Client: The target is the signal recognition particle 9 kDa protein of Drosophila melanogaster: MVFVKNWDDFEIAVENMYLANPQNCRLTMKYAHSKGHILLKMTDNVKCVQYKAENMPDLRKIEKITSNLVGHMASKE

The starting nanobody, numbered sequentially along its chain, is: EVQLVESGGGVVQPGGSLRLSCAASGFTFSSYAMSWVRQAPGKGPEWVSSILGHGDFTLYADSVKGRFTISRDNSKNTLYLQMNSLRPEDTALYYCARDPTEEISLLPPLKFGHSSQGTLVTVSS

Predicted starting complex, target first:
């Protein structure tokens, strides 16, 4: 389990994990009401990387990364 | 037994609107985040939108943001997706999913299976 503090590094890691093993990757988010944080997790059942998102601009980043990964899925038809 | 039953799909022209419903039973609906997922013919599943248990937090895929609105009515154990300004690329089988109480699945695995039949949305001119 690896926490990545920089969004750009997290996005790169997520993309690399997906491209290497698209069959087993899952991206999830956990909303921690008591902490006011969102935790993003990408795993391929072997590696796991996480990012802590704390504000509205980070929410937009979450929506964008999901859309980008879907673009990769569509292009691999 | 957890059951999710989708309805409201159909055939519409581009620019049209549809409202999907997901009737839930067998669990405490208000305790779970819910998601809509769609799967176009020959493609993997695509996350569309998610909503927390009390409806106070929503997320949308970039491809549908501004056009789709997720909502829920906990008194009726029902999840909704209002789809406006529909495009041919929105054509897919739509189904709802119960997320873990503290987790939302943003990118389900390519081998995503579902126990419900879903509701088919076809957008064609």
């Amino acid at each position: 389990m690896v926490f990545v503090k920089n969004w750009d590094d997290f996005e790169i890691a997520v993309e690399n994990m997906y491209l290497a093993n698209p069959q087993n990757c899952r991206l999830t988010m956990k909303y921690a009401h008591s902490k006011g944080h969102i935790l993003l997790k990408m795993t391929d059942n072997v590696k796991c990387v996480q990012y802590k998102a704390e504000n509205m601009p980070d929410l937009r980043k979450i929506e964008k990364i999901t859309s980008n990964l879907v673009g990769h899925m569509a292009s691999k038809e | 037994e957890v059951q999710l039953v989708e309805s409201g799909g159909g055939v519409v022209q581009p620019g049209g609107s549809l409202r999907l419903s997901c009737a839930a039973s067998g669990f405490t609906f208000s305790s779970y985040a819910m998601s809509w997922v769609r799967q176009a013919p020959g493609k993997g599943p695509e996350w569309v939108s998610s909503i927390l248990g009390h409806g106070d937090f929503t997320l949308y895929a970039d491809s549908v943001k501004g056009r789709f609105t997720i909502s829920r009515d906990n008194s009726k154990n029902t999840l909704y997706l209002q789809m406006n300004s529909l495009r041919p690329e929105d054509t897919a089988l739509y189904y709802c999913a119960r997320d873990p109480t503290e987790e939302i699945s943003l990118l389900p695995p390519l081998k995503f299976g579902h126990s419900s039949q879903g509701t088919l949305v076809t957008v064609s001119s």

Consultant: Every structure here, and every verdict on whether a mutation strengthens, weakens or maintains binding, is computed rather than measured.

Client: The first candidate puts L107F into the nanobody. What happens?

Consultant: It is predicted to be advantageous and becomes the reference, the design that further mutations build on. The starting nanobody has no reliable placement on the target. Now F107 nestles against the target's helical residues Y18, L69, V70 and M73, while its backbone hydrogen-bonds to that of target L27, in a strand. A broad aromatic ring probably fills this hydrophobic patch better than leucine.

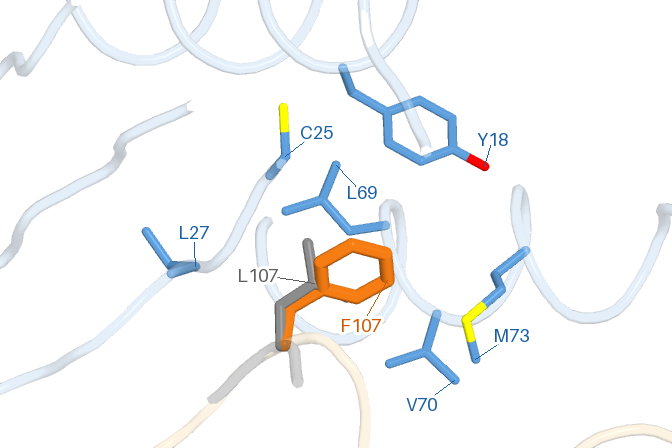
L107F beside target Y18, L27, L69, V70 and M73, with the old side chain gray, the new one orange and target residues blue. Here and below, any dashes link polar atoms that lie close in one sampled model; the text goes by what most predictions agree on, which may be fewer bonds.

Client: What does P100N do?

Consultant: The prediction is advantageous, so N100 joins F107 in the reference. Neither proline nor asparagine keeps a lasting contact with the target, so contacts do not explain the gain. Removing proline's backbone constraint may help the binding loop settle.

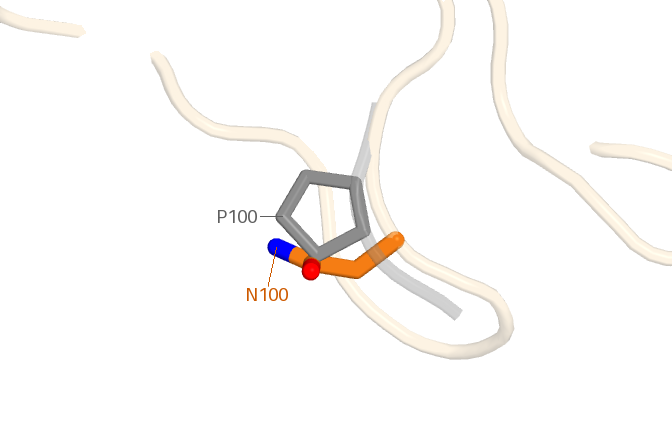
P100N, with no target residue near enough to be drawn.

Client: How about F57I?

Consultant: It is predicted to be tolerated, with no real change, and the reference keeps F57. The phenylalanine lies against target M29, Y31, I38 and L59. Isoleucine retains Y31 and L59 but exchanges the others for target M56. Elsewhere, the binder's own L59 reaches target I62, and binder I104 loses its side-chain contact with target M29. This position does not seem to need an aromatic ring.

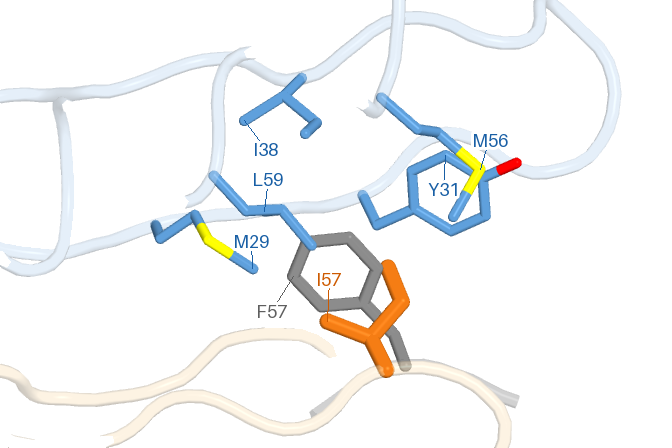
F57I with target M29, Y31, I38, M56 and L59.

Client: And L52S/F107L?

Consultant: That pair is predicted to be severely damaging and is dropped. In the reference, binder L52 rests against target Y31 and F107 occupies the helical patch, whereas this candidate has no credible bound arrangement. Undoing the earlier gain at 107 is a plausible cause, but serine also removes hydrophobic surface at 52, and their shares cannot be separated.

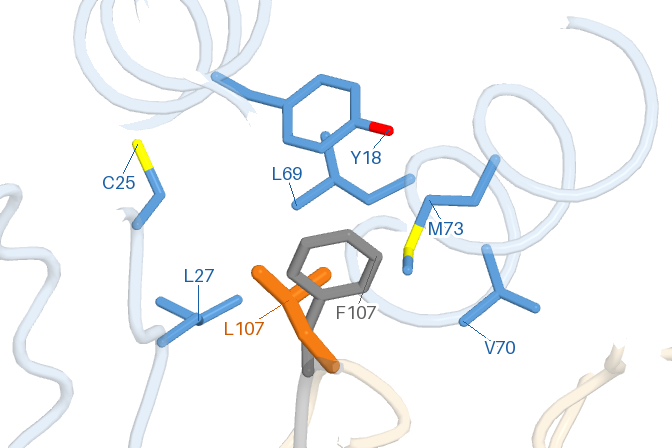
F107L with target Y18, C25, L27, L69, V70 and M73.

Client: What comes of F57P/E102N?

Consultant: This candidate is predicted to be slightly advantageous, and both mutations enter the reference. P57 holds on to target Y31 and L59, giving up M29 and I38. Where E102 only grazed target M29, K30 and Y31, N102 forms a backbone hydrogen bond with the backbone of Y31. Binder E103 shifts from target K30 to a hydrogen bond with T28, binder L59 gains target I62, and binder D62 leaves target K64. Longer pairing along the target's strand may be the benefit, though neither mutation is tested alone.

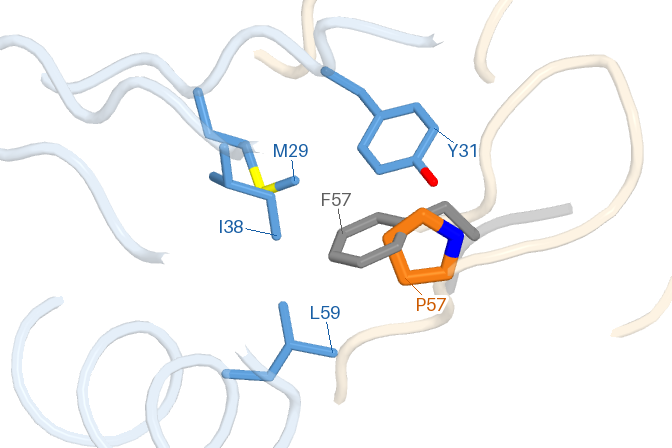
F57P with target M29, Y31, I38 and L59.

Client: How does L106M/F107L fare?

Consultant: It is predicted to be highly damaging, so the reference stands. L106 pairs its backbone with target L27 and sets its side chain among target L27, M29 and T66. Methionine loses all of that and touches target I62 instead. Leucine at 107 reaches only target L27 and L69, without the backbone bond that F107 makes. Together the mutations appear to pull this end of the loop out of its strand pairing, even though both side chains remain hydrophobic.

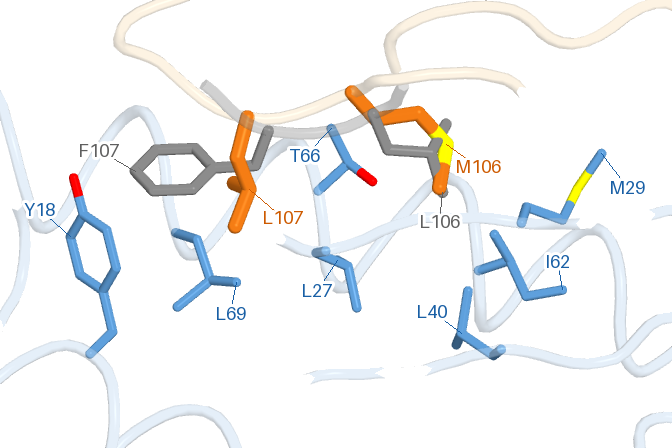
L106M/F107L with target Y18, L27, M29, L40, I62, T66 and L69.

Client: What about H54G/T101P?

Consultant: The pair is predicted to be tolerated, with no net benefit, and is not kept. Glycine gives up the contact between binder H54 and target H33, a loop residue that binder N102 now meets. Position 101 has no persistent partner before or after. Binder E103 loses its hydrogen bond to target T28, and binder D62 regains target K64. The histidine looks dispensable in this setting.

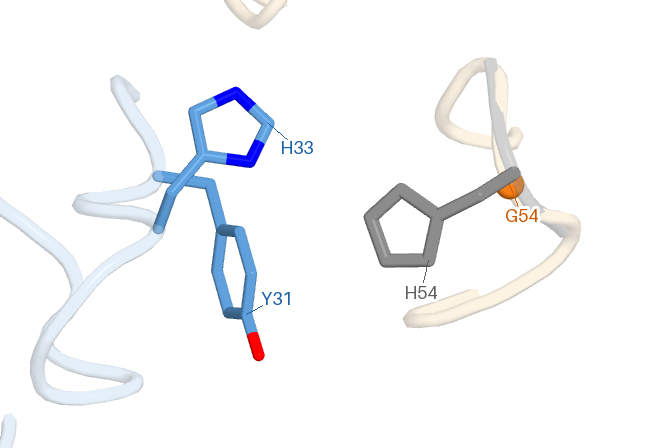
H54G with target Y31 and H33.

Client: What is the effect of F107Y?

Consultant: The prediction is slightly damaging, and phenylalanine stays. Tyrosine preserves the backbone bond to target L27 and the contacts with target Y18, L69 and M73, but trades V70 for C25. Nearby, binder L106 loses target M29 and binder P109 loses target M73. The ring still suits the patch, but accommodating a polar hydroxyl there probably nudges the loop aside.

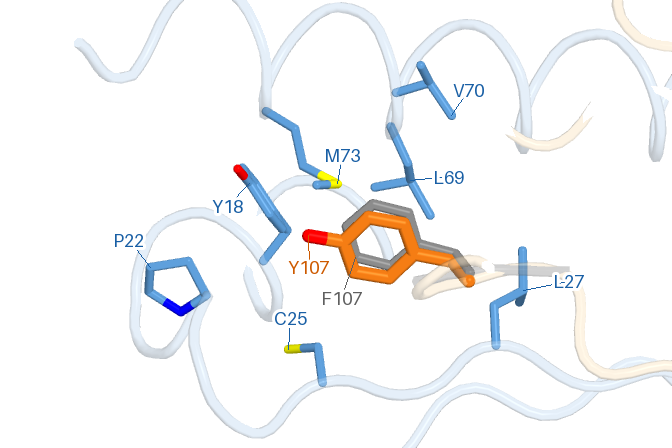
F107Y with target Y18, P22, C25, L27, L69, V70 and M73.

Client: And S105L?

Consultant: It is predicted to be strongly damaging and is discarded. Serine only brushes target L27 and T28, and leucine adds no more than a glancing contact with target R26. Binder L106 loses target T66, binder P108 loses target R26 and binder L59 loses target I62, despite gains such as a hydrogen bond from binder D62 to target S67. I infer that bulk at 105 finds no pocket and displaces its neighbours.

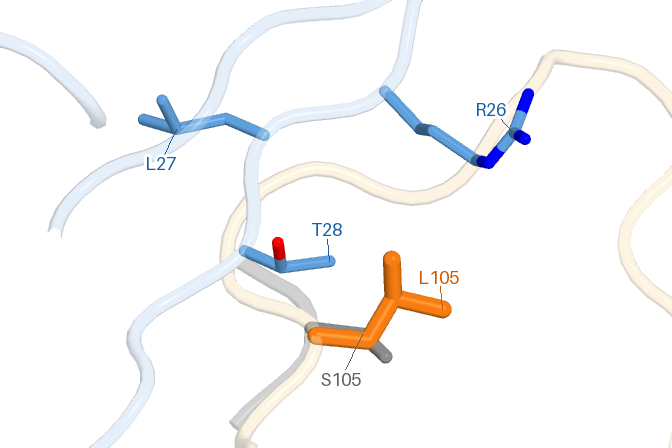
S105L with target R26, L27 and T28.

Client: Where does N102Q/I104F lead?

Consultant: This combination is predicted to be severely damaging, leaving the reference unchanged. N102 and I104 bond backbone to backbone with target Y31 and M29 respectively, and the isoleucine side chain also leans on M29. With both residues enlarged, the nanobody can no longer be placed with confidence. Crowding along the strand is a reasonable guess, but either mutation could be responsible.

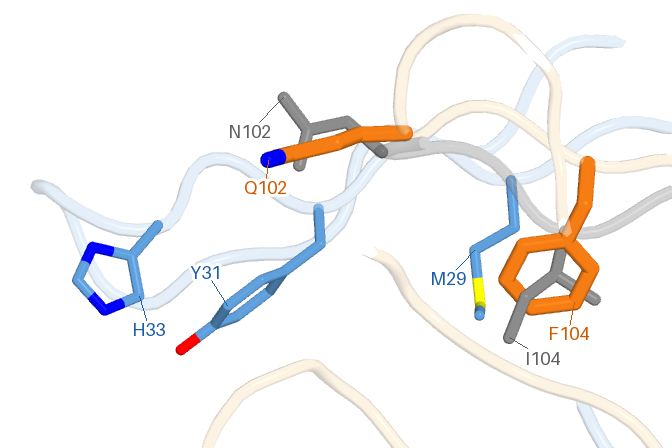
N102Q/I104F with target M29, Y31 and H33.

Client: What about L59I in the binder?

Consultant: It is predicted to be tolerated, about level with the reference, which keeps leucine. Binder L59 touches target M29, L59, I62 and E63, while isoleucine retains just I62 and E63. Binder P45 picks up target M73, and binder D62 meets target K64 but also approaches the like-charged target E63. This helix face seems to accept either branched hydrophobic shape.

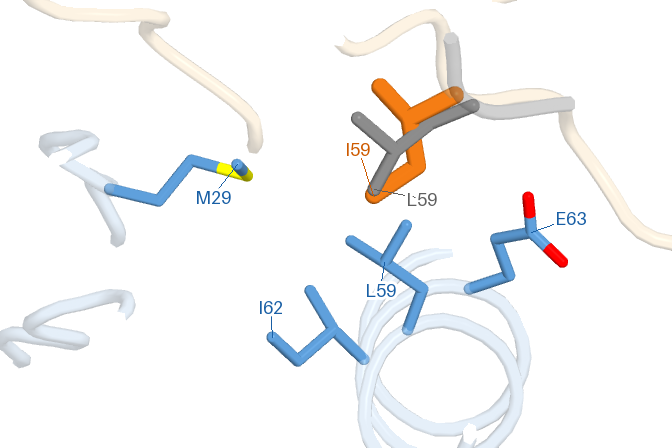
Binder L59I with target M29, L59, I62 and E63.

Client: How does S105R turn out?

Consultant: Arginine is predicted to be damaging, so serine remains. Like leucine, it merely skims target R26 in addition to the L27 and T28 that serine skims. Binder N102 gains target K30, and binder P109 loses target M73. A positive charge near target R26 may be unwelcome, but uncharged leucine fares worse still, so size is the likelier shared problem.

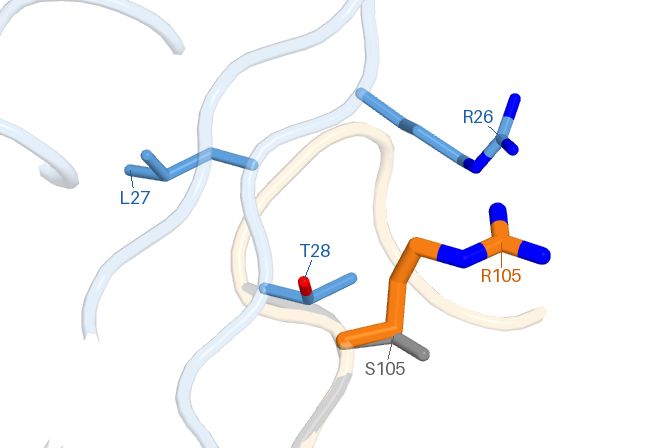
S105R with target R26, L27 and T28.

Client: What happens with T58S/L106W?

Consultant: The candidate is predicted to be very damaging and is set aside. S58 loses the faint contact that threonine has with target L59 and E63. W106 keeps leucine's backbone bond and partners, adding target T28 and V70. However, the nanobody's framework contacts rearrange: binder W47 moves from target T66 to V70, binder G44 and P45 reach target A74 and E77, and binder P57 and L59 lose target L59 and I62 respectively. The large indole may tilt the whole nanobody, although T58S could contribute. Extra contacts need not mean a better fit.

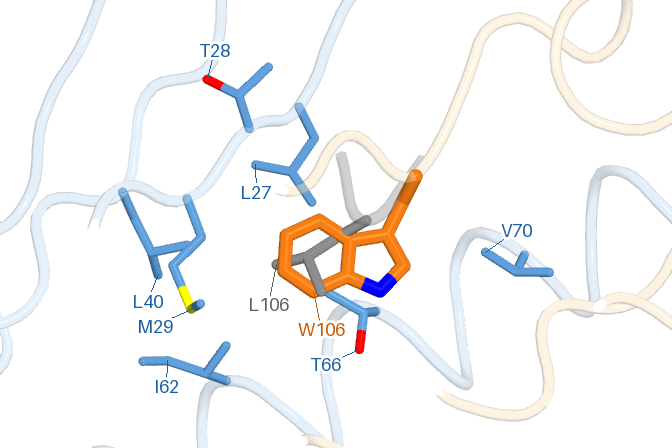
L106W with target L27, T28, M29, L40, I62, T66 and V70.

Client: And I104V?

Consultant: Valine is predicted to be tolerated, making little difference, and is not adopted. It keeps both the backbone bond and the side-chain contact with target M29. Binder H54 gains a hydrogen bond to target H33, while binder P109 loses target M73. Valine and isoleucine are both beta-branched and favor extended backbones, which may matter more here than the extra carbon.

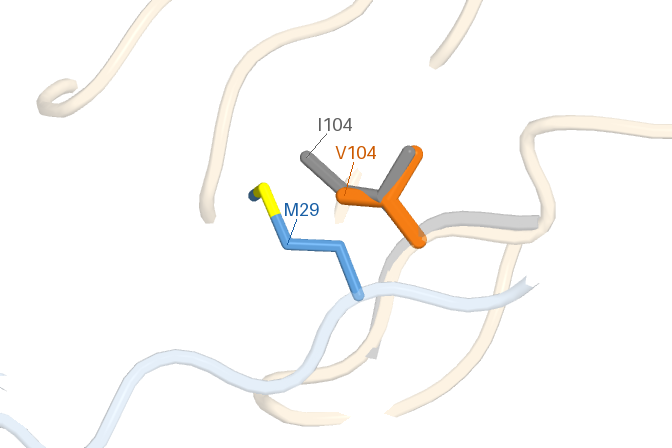
I104V with target M29.

Client: What does P108Y bring?

Consultant: It is predicted to be heavily damaging, and proline is retained. Either residue lies against target R26, and the candidate even adds contacts, including binder L110 with target Q23 and a hydrogen bond from binder H54 to target H33. The contacts therefore do not account for the result. Proline's rigidity may hold the loop in the shape that presents F107.

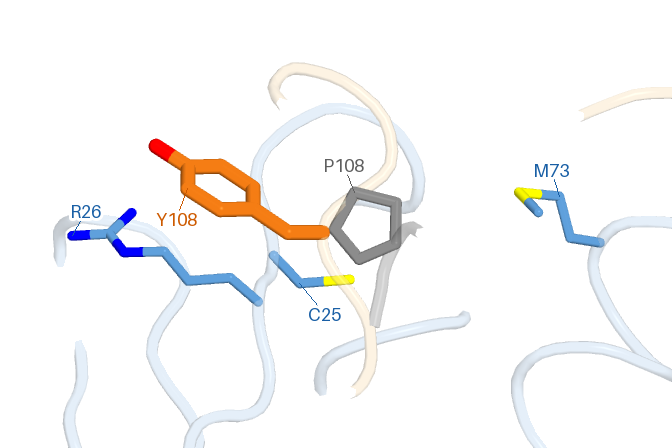
P108Y with target C25, R26 and M73.

Client: How about L52Y?

Consultant: The prediction is damaging, so L52 stays. Both side chains rest against target Y31, and binder D62 and E103 gain target K64 and K30 respectively, so no lost contact explains it. A compact aliphatic residue may simply fit beside Y31 better than a longer, more polar ring.

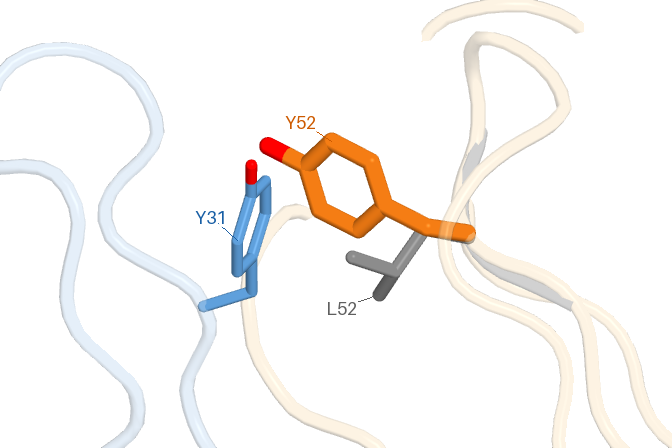
L52Y with target Y31.

Client: What is the verdict on P57I/N102G?

Consultant: This pair is predicted to be damaging and is not carried forward. I57 touches target Y31 and L59 just as proline does, but G102 loses the backbone bond to Y31 and only grazes the strand. Binder E103 also loses its hydrogen bond to target T28, and binder L106 and P109 slip from target T66 and M73. Since isoleucine is tolerated at 57 in an earlier candidate, suspicion falls on flexible glycine loosening the loop, though that mutation is not isolated.

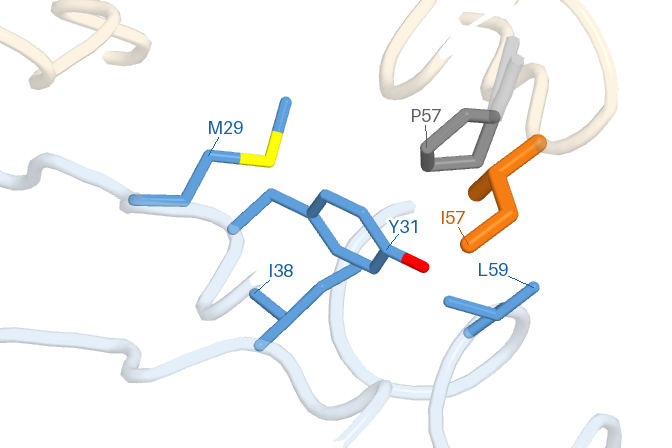
P57I with target M29, Y31, I38 and L59.

Client: And F112Y?

Consultant: It is predicted to be tolerated, essentially neutral, and the reference keeps F112. Neither ring stays in contact with the target, which probably leaves room for the hydroxyl. Elsewhere, binder E103 loses its hydrogen bond to target T28, while binder P45, D62 and N102 gain target M73, K64 and H33 respectively.

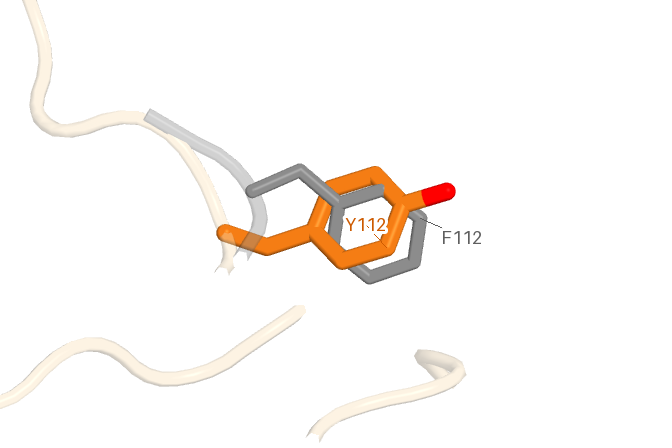
F112Y, with no target residue near enough to be drawn.

Client: Which design comes out best overall?

Consultant: The one carrying F57P/P100N/E102N/L107F: EVQLVESGGGVVQPGGSLRLSCAASGFTFSSYAMSWVRQAPGKGPEWVSSILGHGDPTLYADSVKGRFTISRDNSKNTLYLQMNSLRPEDTALYYCARDNTNEISLFPPLKFGHSSQGTLVTVSS

It is predicted to bind far better than the starting nanobody, with moderate confidence in the modelled interface.

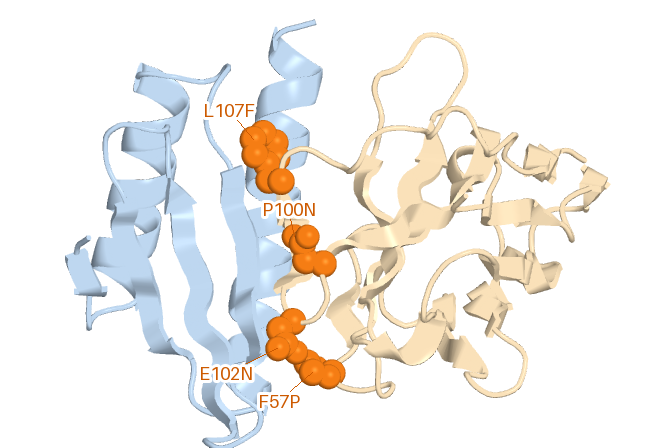
The whole final complex, with the target pale blue, the binder pale orange and side chains that differ from the start as orange spheres.

Client: So what does this target want from a binder?

Consultant: The predictions favor a loop that pairs with the target's strand, with backbone bonds from binder N102 to target Y31, from I104 to target M29, and from L106 and F107 to target L27. Along that loop they favor phenylalanine at 107 for the hydrophobic patch of target Y18, L69, V70 and M73, leucine at 106, and isoleucine or valine at 104. Small serine at 105, proline at 108 and asparagine rather than proline at 100 appear to support the loop's shape.

Beside the loop, they favor moderately sized nonpolar residues at binder 52 and 59, facing target Y31 and the helix around target I62, while binder 57 accepts several nonpolar shapes. Binder D62 and K65 form salt bridges with target R60 and E63 respectively, although no candidate tests them.

The predictions argue against bulky residues at binder 105, tyrosine at 52 or 108, and leucine or, more mildly, tyrosine at 107. Glycine or glutamine at 102, phenylalanine at 104, and methionine or tryptophan at 106 also look risky, though each appears only alongside another mutation.